User: The target is the YbjN domain-containing protein from Leptospira.

Target sequence: MFSNDTSMQIDSSFNSDKPNKINLANRWNQKMRYSRSYLDTDVRLIIESDFDYSGGVSEEAIREFLQKFQILNSQFTTSLILAE

Starting binder: SNYRENALAALEDAEEVGRKLRAGRLTERDLRMAVPVLRYRVRLIKRFAAGKSEEAYRIAEEVERVLDEIQAELDAL

Structure prediction before any mutation:
Amino acid sequence: MFSNDTSMQIDSSFNSDKPNKINLANRWNQKMRYSRSYLDTDVRLIIESDFDYSGGVSEEAIREFLQKFQILNSQFTTSLILAE
Amino acid sequence: SNYRENALAALEDAEEVGRKLRAGRLTERDLRMAVPVLRYRVRLIKRFAAGKSEEAYRIAEEVERVLDEIQAELDAL
Repeated sequence: MFSNDTSMQIDSSFNSDKPNKINLANRWNQKMRYSRSYLDTDVRLIIESDFDYSGGVSEEAIREFLQKFQILNSQFTTSLILAE
Repeated sequence: SNYRENALAALEDAEEVGRKLRAGRLTERDLRMAVPVLRYRVRLIKRFAAGKSEEAYRIAEEVERVLDEIQAELDAL
């Protein structure tokens, strides 16, 4: 039952012409504890999150991680839309 | 682990959309995009909270009411 080390990372990228993308990513990082945001080399906004299951994983735990990321993805999208 | 926090964040975002709509601070297109994105998030929150957090579920229902009001305001433009 106990597994050695594994983790997974999921990300989303957002192509936007909104100004101040660095500030949006910085504010996200200040308020969100389980994900991070930054600009990639193509100046796309990225959010990404990691799931560490070094002690083992169930299908339900993976599903919950992915579903929580869908909520984060929606929250970031709203922040981007509302940015001035 | 935090259905209540997710629901409250969605409520805060919906109220901010309403404030920006009434203040004329964003384009109508941006505001029209925000409503479906928030409805999707609320649907997920309700699914996760159902049977687990009555408070989060009720807050998510309040978000839906706020979004209905915003949509009516947008449709009147």

All structures and binding outcomes here are computed predictions, not measurements.

What does changing the binder's Tyr57 to Arg do?

Expert: The variant is predicted to bind more tightly and becomes the reference, the design that further substitutions build on. Neither residue at this helix 3 position touches the target steadily, and binder Arg41 loses its hydrogen bond to target Ser74, so the contacts don't explain the gain.

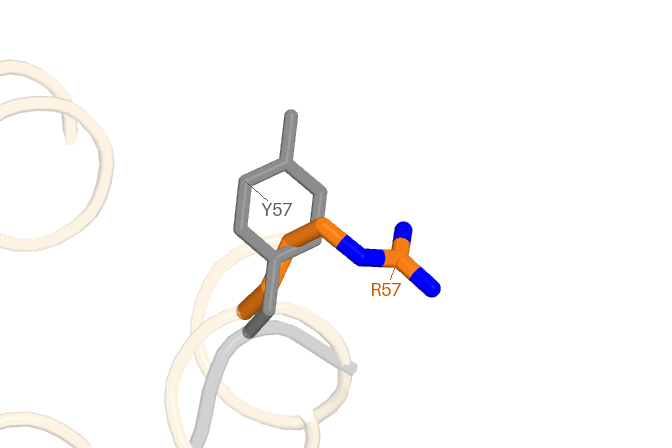
Tyr57 to Arg, with the old side chain gray and the new one orange; target residues, blue in other close-ups, are too distant to appear. Here and below, any dashes link polar atoms that lie close in one sampled model; the discussion ignores those that don't recur across predictions.

User: What about Leu44 to Val in helix 2?

Expert: It is predicted to weaken binding. Leucine rests against target Gln70 and Ile71, whereas valine reaches only Ile71, probably because it is too short to cover both.

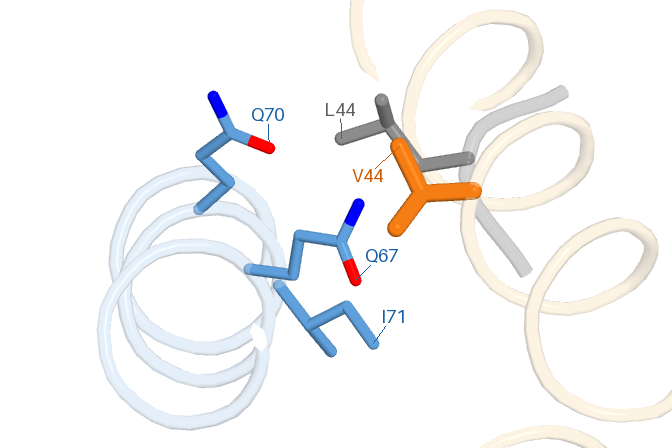
Leu44 to Val, with target Gln67, Gln70 and Ile71.

User: And Arg41 to Leu, on the same helix?

Expert: Predicted binding is about the same, so arginine stays. Leucine keeps the packing against target Ile71, Ser74 and Gln75 but cannot hydrogen-bond to Thr78. New hydrogen bonds between binder Asn6 and target Gln75 may compensate.

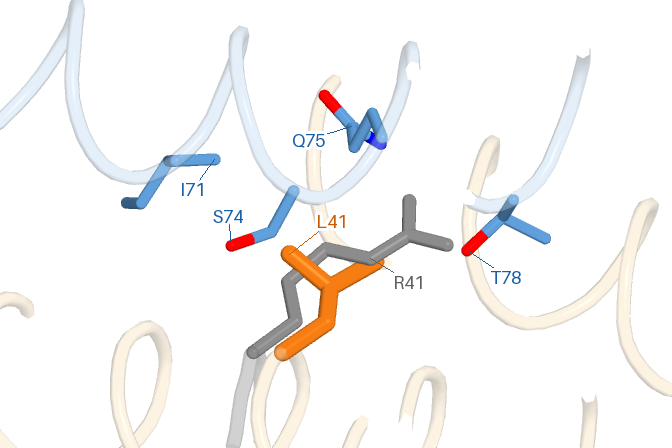
Arg41 to Leu, with target Ile71, Ser74, Gln75 and Thr78.

User: How does Ile45 to Met fare?

Expert: The modelled interface deteriorates. Isoleucine sits against target Ile71 from helix 2, while the more flexible methionine only grazes it. Binder Asn6 also loses touch with that residue, suggesting a looser fit around this hydrophobic spot.

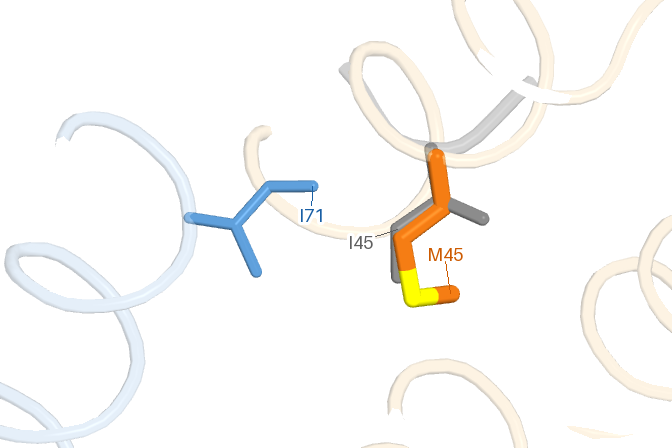
Ile45 to Met, beside target Ile71.

User: What happens with Val17 to Ala in helix 1?

Expert: The modelled interface holds steady, and valine is kept. Alanine still touches target Leu82, so a small nonpolar side chain appears sufficient.

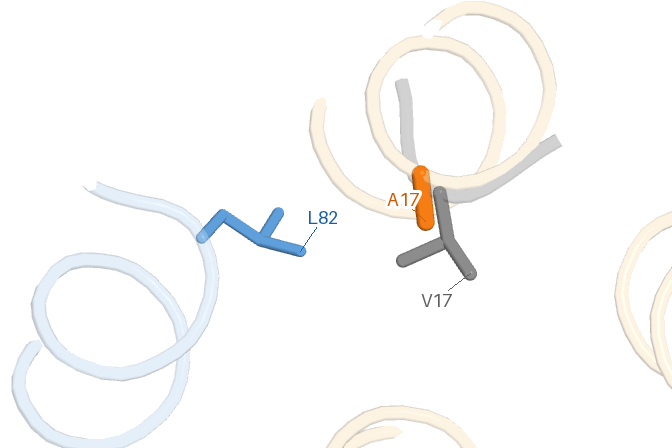
Val17 to Ala, beside target Leu82.

User: And Lys20 to Ile, a turn further along?

Expert: Little change in binding is predicted, so lysine stays. Isoleucine preserves the contact with target Leu82 but gives up the salt bridge to target Glu84, which therefore seems dispensable.

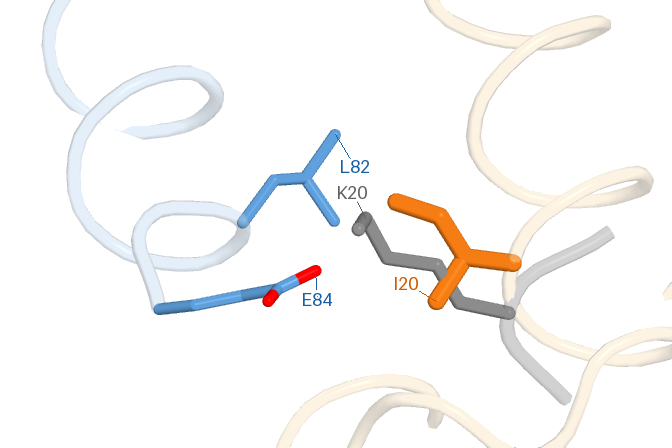
Lys20 to Ile, with target Leu82 and Glu84.

User: What about Leu26 to Ala, in the following loop?

Expert: This variant is predicted to bind about as tightly and is not carried forward. Leucine leans on target Leu82, while alanine has no lasting target contact, suggesting that this packing contributes little.

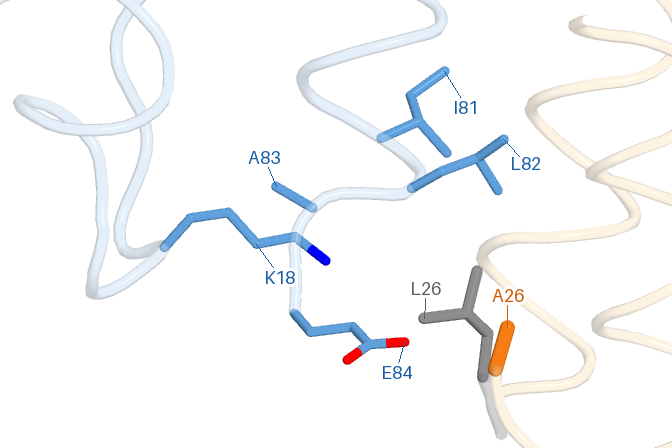
Leu26 to Ala, with target Lys18, Ile81, Leu82 and Glu84.

User: What does Phe48 to Asn do in helix 2?

Expert: It is predicted to weaken binding. The ring lies against target Gln67 and Ile71, which the small, polar asparagine hardly reaches. Binder Ile45 also comes away from target Ile71, so the ring may support neighbouring packing too.

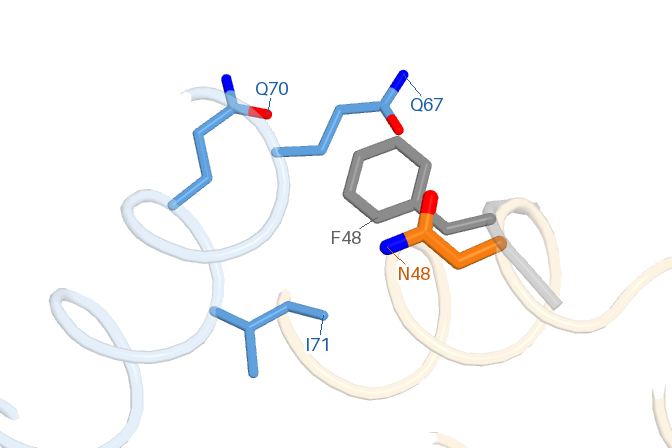
Phe48 to Asn, with target Gln67, Gln70 and Ile71.

User: And Asn6 to Phe in helix 1?

Expert: Modelled binding stays level, and asparagine remains. The ring extends the contact from target Ile71 to Lys68 and Leu72, while binder Arg41 switches its hydrogen bond from target Thr78 to Gln75. The broader packing brings no evident net benefit.

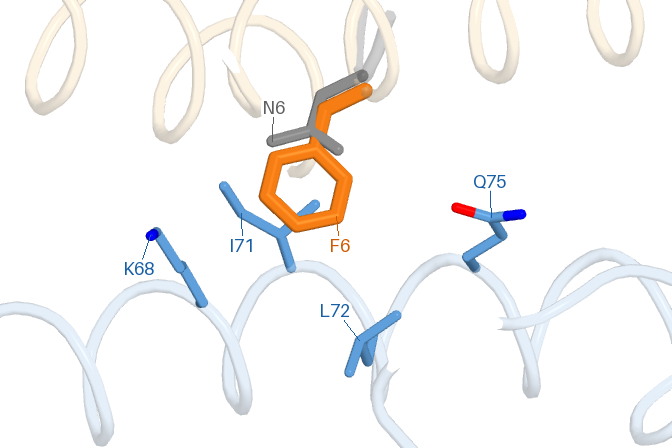
Asn6 to Phe, with target Lys68, Ile71, Leu72 and Gln75.

User: How about Lys52 to Arg, in the loop after helix 2?

Expert: Predicted binding hardly moves, so the reference stands. Lysine forms a salt bridge with target Glu64, and arginine reaches Glu60 as well. Either positive side chain seems to suit this acidic patch.

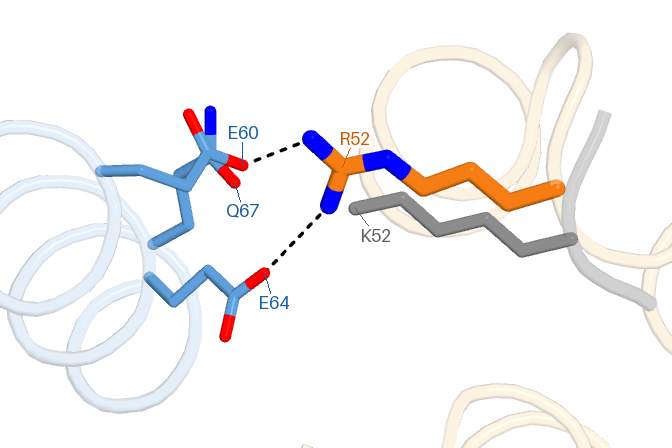
Lys52 to Arg, with target Glu60, Glu64 and Gln67.

User: What follows from Asp13 to Leu in helix 1?

Expert: The variant is predicted to bind far more weakly. Both side chains touch target Thr78, but binder Arg41 loses its hydrogen bond to that residue, and binder Ile45 leaves target Ile71. Aspartate's negative charge may help position the arginine. However, other variants lose that bond harmlessly, so the contacts don't fully explain so large a drop.

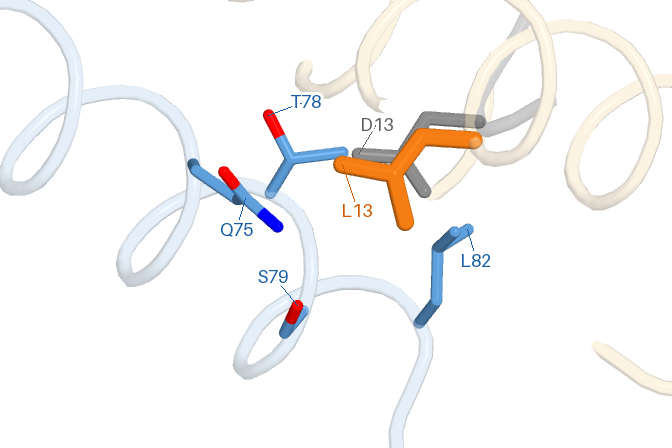
Asp13 to Leu, with target Gln75, Thr78, Ser79 and Leu82.

User: And Arg41 to Glu?

Expert: The modelled interface improves, and this variant becomes the reference. Glutamate gives up arginine's contact with target Ile71 but still lies against Ser74 and Gln75, and it hydrogen-bonds to Gln75 as well as Thr78. Its carboxylate plausibly suits those amide and hydroxyl donors.

Helix 1 may also contribute: binder Glu5 gains a salt bridge with target Arg33, and binder Asn6 gains hydrogen bonds to target Lys68 and Gln75.

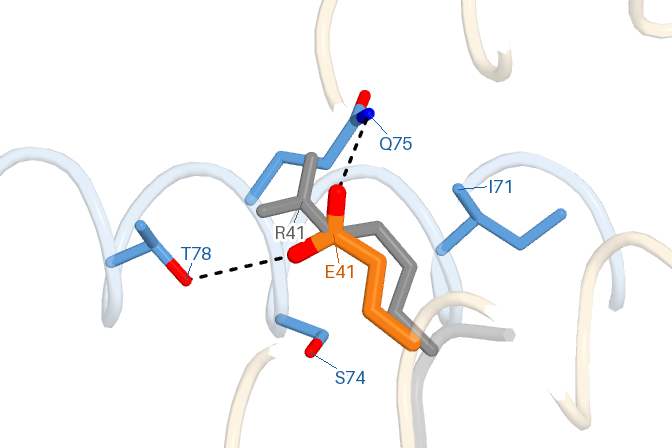
Arg41 to Glu, with target Ile71, Ser74, Gln75 and Thr78.

User: From that reference, what does Phe48 to Gln do?

Expert: It is predicted to weaken binding. Here the ring covers target Gln67, Gln70 and Ile71, whereas glutamine only brushes that helix. Binder Asn6 also loses its new hydrogen bonds. As with asparagine, a polar amide seems a poor replacement for a broad nonpolar surface.

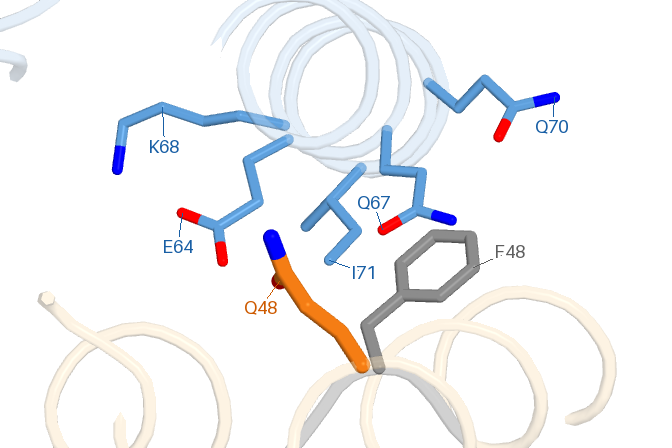
Phe48 to Gln, with target Glu64, Gln67, Lys68, Gln70 and Ile71.

User: What about Asp30 to Glu in helix 2?

Expert: Binding is expected to be much the same, so aspartate stays. The contact with target Ile81 disappears, but either acid forms a salt bridge with target Lys18.

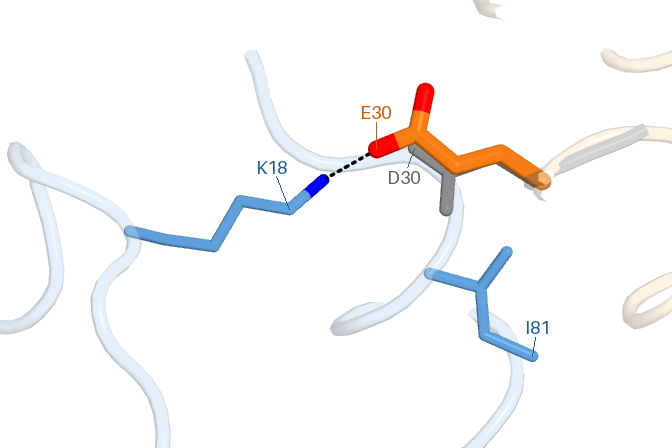
Asp30 to Glu, with target Lys18 and Ile81.

User: And Lys52 to Arg on the current reference?

Expert: Again the modelled interface is essentially unchanged, and lysine is kept. It already pairs with target Glu60 and Glu64 in this reference, and arginine simply reproduces those salt bridges.

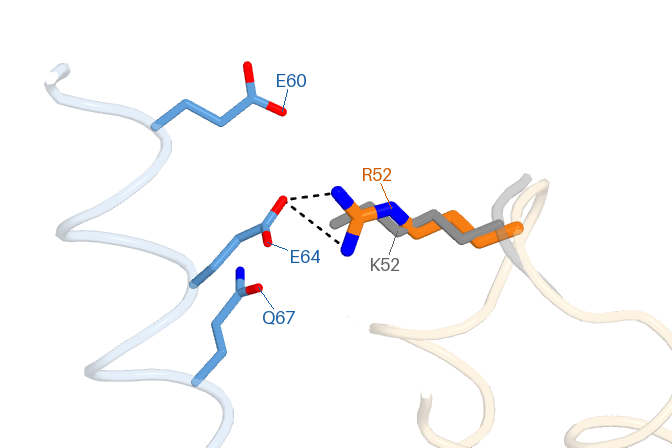
Lys52 to Arg, with target Glu60, Glu64 and Gln67.

User: How does Glu41 to Tyr fare?

Expert: This variant is predicted to bind more weakly. Tyrosine retains the packing and the hydrogen bond to target Gln75, but not the bond to Thr78. The polar links gained by binder Glu5 and Asn6 vanish too, suggesting that a bulky neutral ring cannot sustain the wider network.

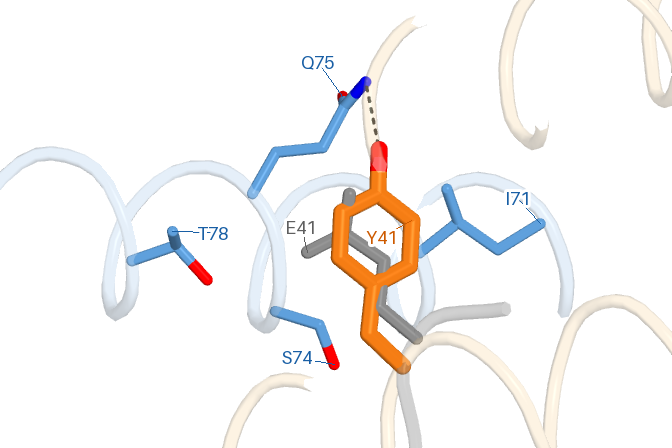
Glu41 to Tyr, with target Ile71, Ser74, Gln75 and Thr78.

User: What about Ile45 to Val?

Expert: No real change in binding is predicted, and isoleucine remains. Valine maintains the contact with target Ile71. Both residues branch close to the backbone, unlike methionine, so shape may be what counts here.

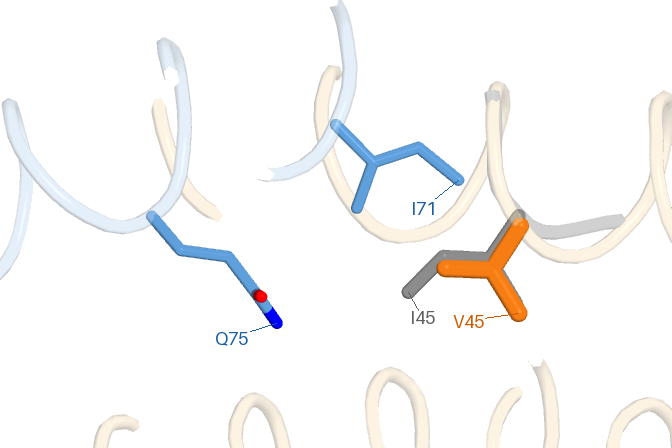
Ile45 to Val, with target Ile71 and Gln75.

User: And Tyr3 to Glu, in the binder's opening loop?

Expert: The modelled interface deteriorates. Tyrosine rests against target Lys68 and Ile71, while glutamate finds no stable partner, and binder Glu5 and Asn6 lose their polar links to the target. The ring may help hold the start of helix 1 in place.

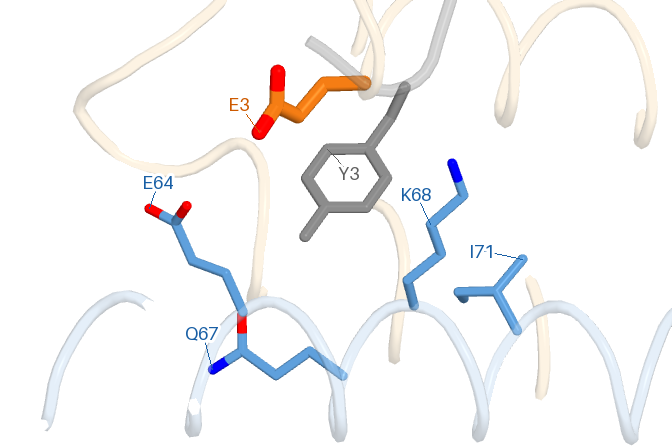
Tyr3 to Glu, with target Glu64, Gln67, Lys68 and Ile71.

User: Which design is best overall?

Expert: The one carrying Tyr57 to Arg and Arg41 to Glu, which is predicted to bind far more tightly than the starting binder.

Final sequence: SNYRENALAALEDAEEVGRKLRAGRLTERDLRMAVPVLRYEVRLIKRFAAGKSEEARRIAEEVERVLDEIQAELDAL

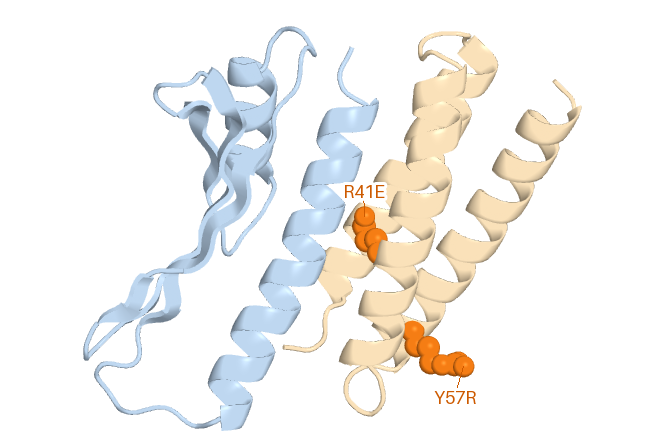
The final complex, with the target pale blue, the binder pale orange and the substituted side chains as orange spheres.

User: What does this target want from a binder?

Expert: The predictions favor snug, largely nonpolar packing around target Ile71. On the binder, that means aromatic rings at positions 3 and 48, leucine at 44, and isoleucine or valine at 45. Beside that patch, target Gln75 and Thr78 are best served by acidic binder residues, Glu41 and Asp13. Arginine is also favored at binder position 57, for reasons the contacts don't reveal.

The edges look more tolerant. Binder positions 17, 20 and 26, near target Leu82, each accept a substitution, while position 30 takes either acid and position 52 takes lysine or arginine.

The predictions argue against making the binder's Asp13 a leucine above all. They also disfavor polar amides at 48, glutamate at 3, valine at 44, methionine at 45 and tyrosine in place of Glu41.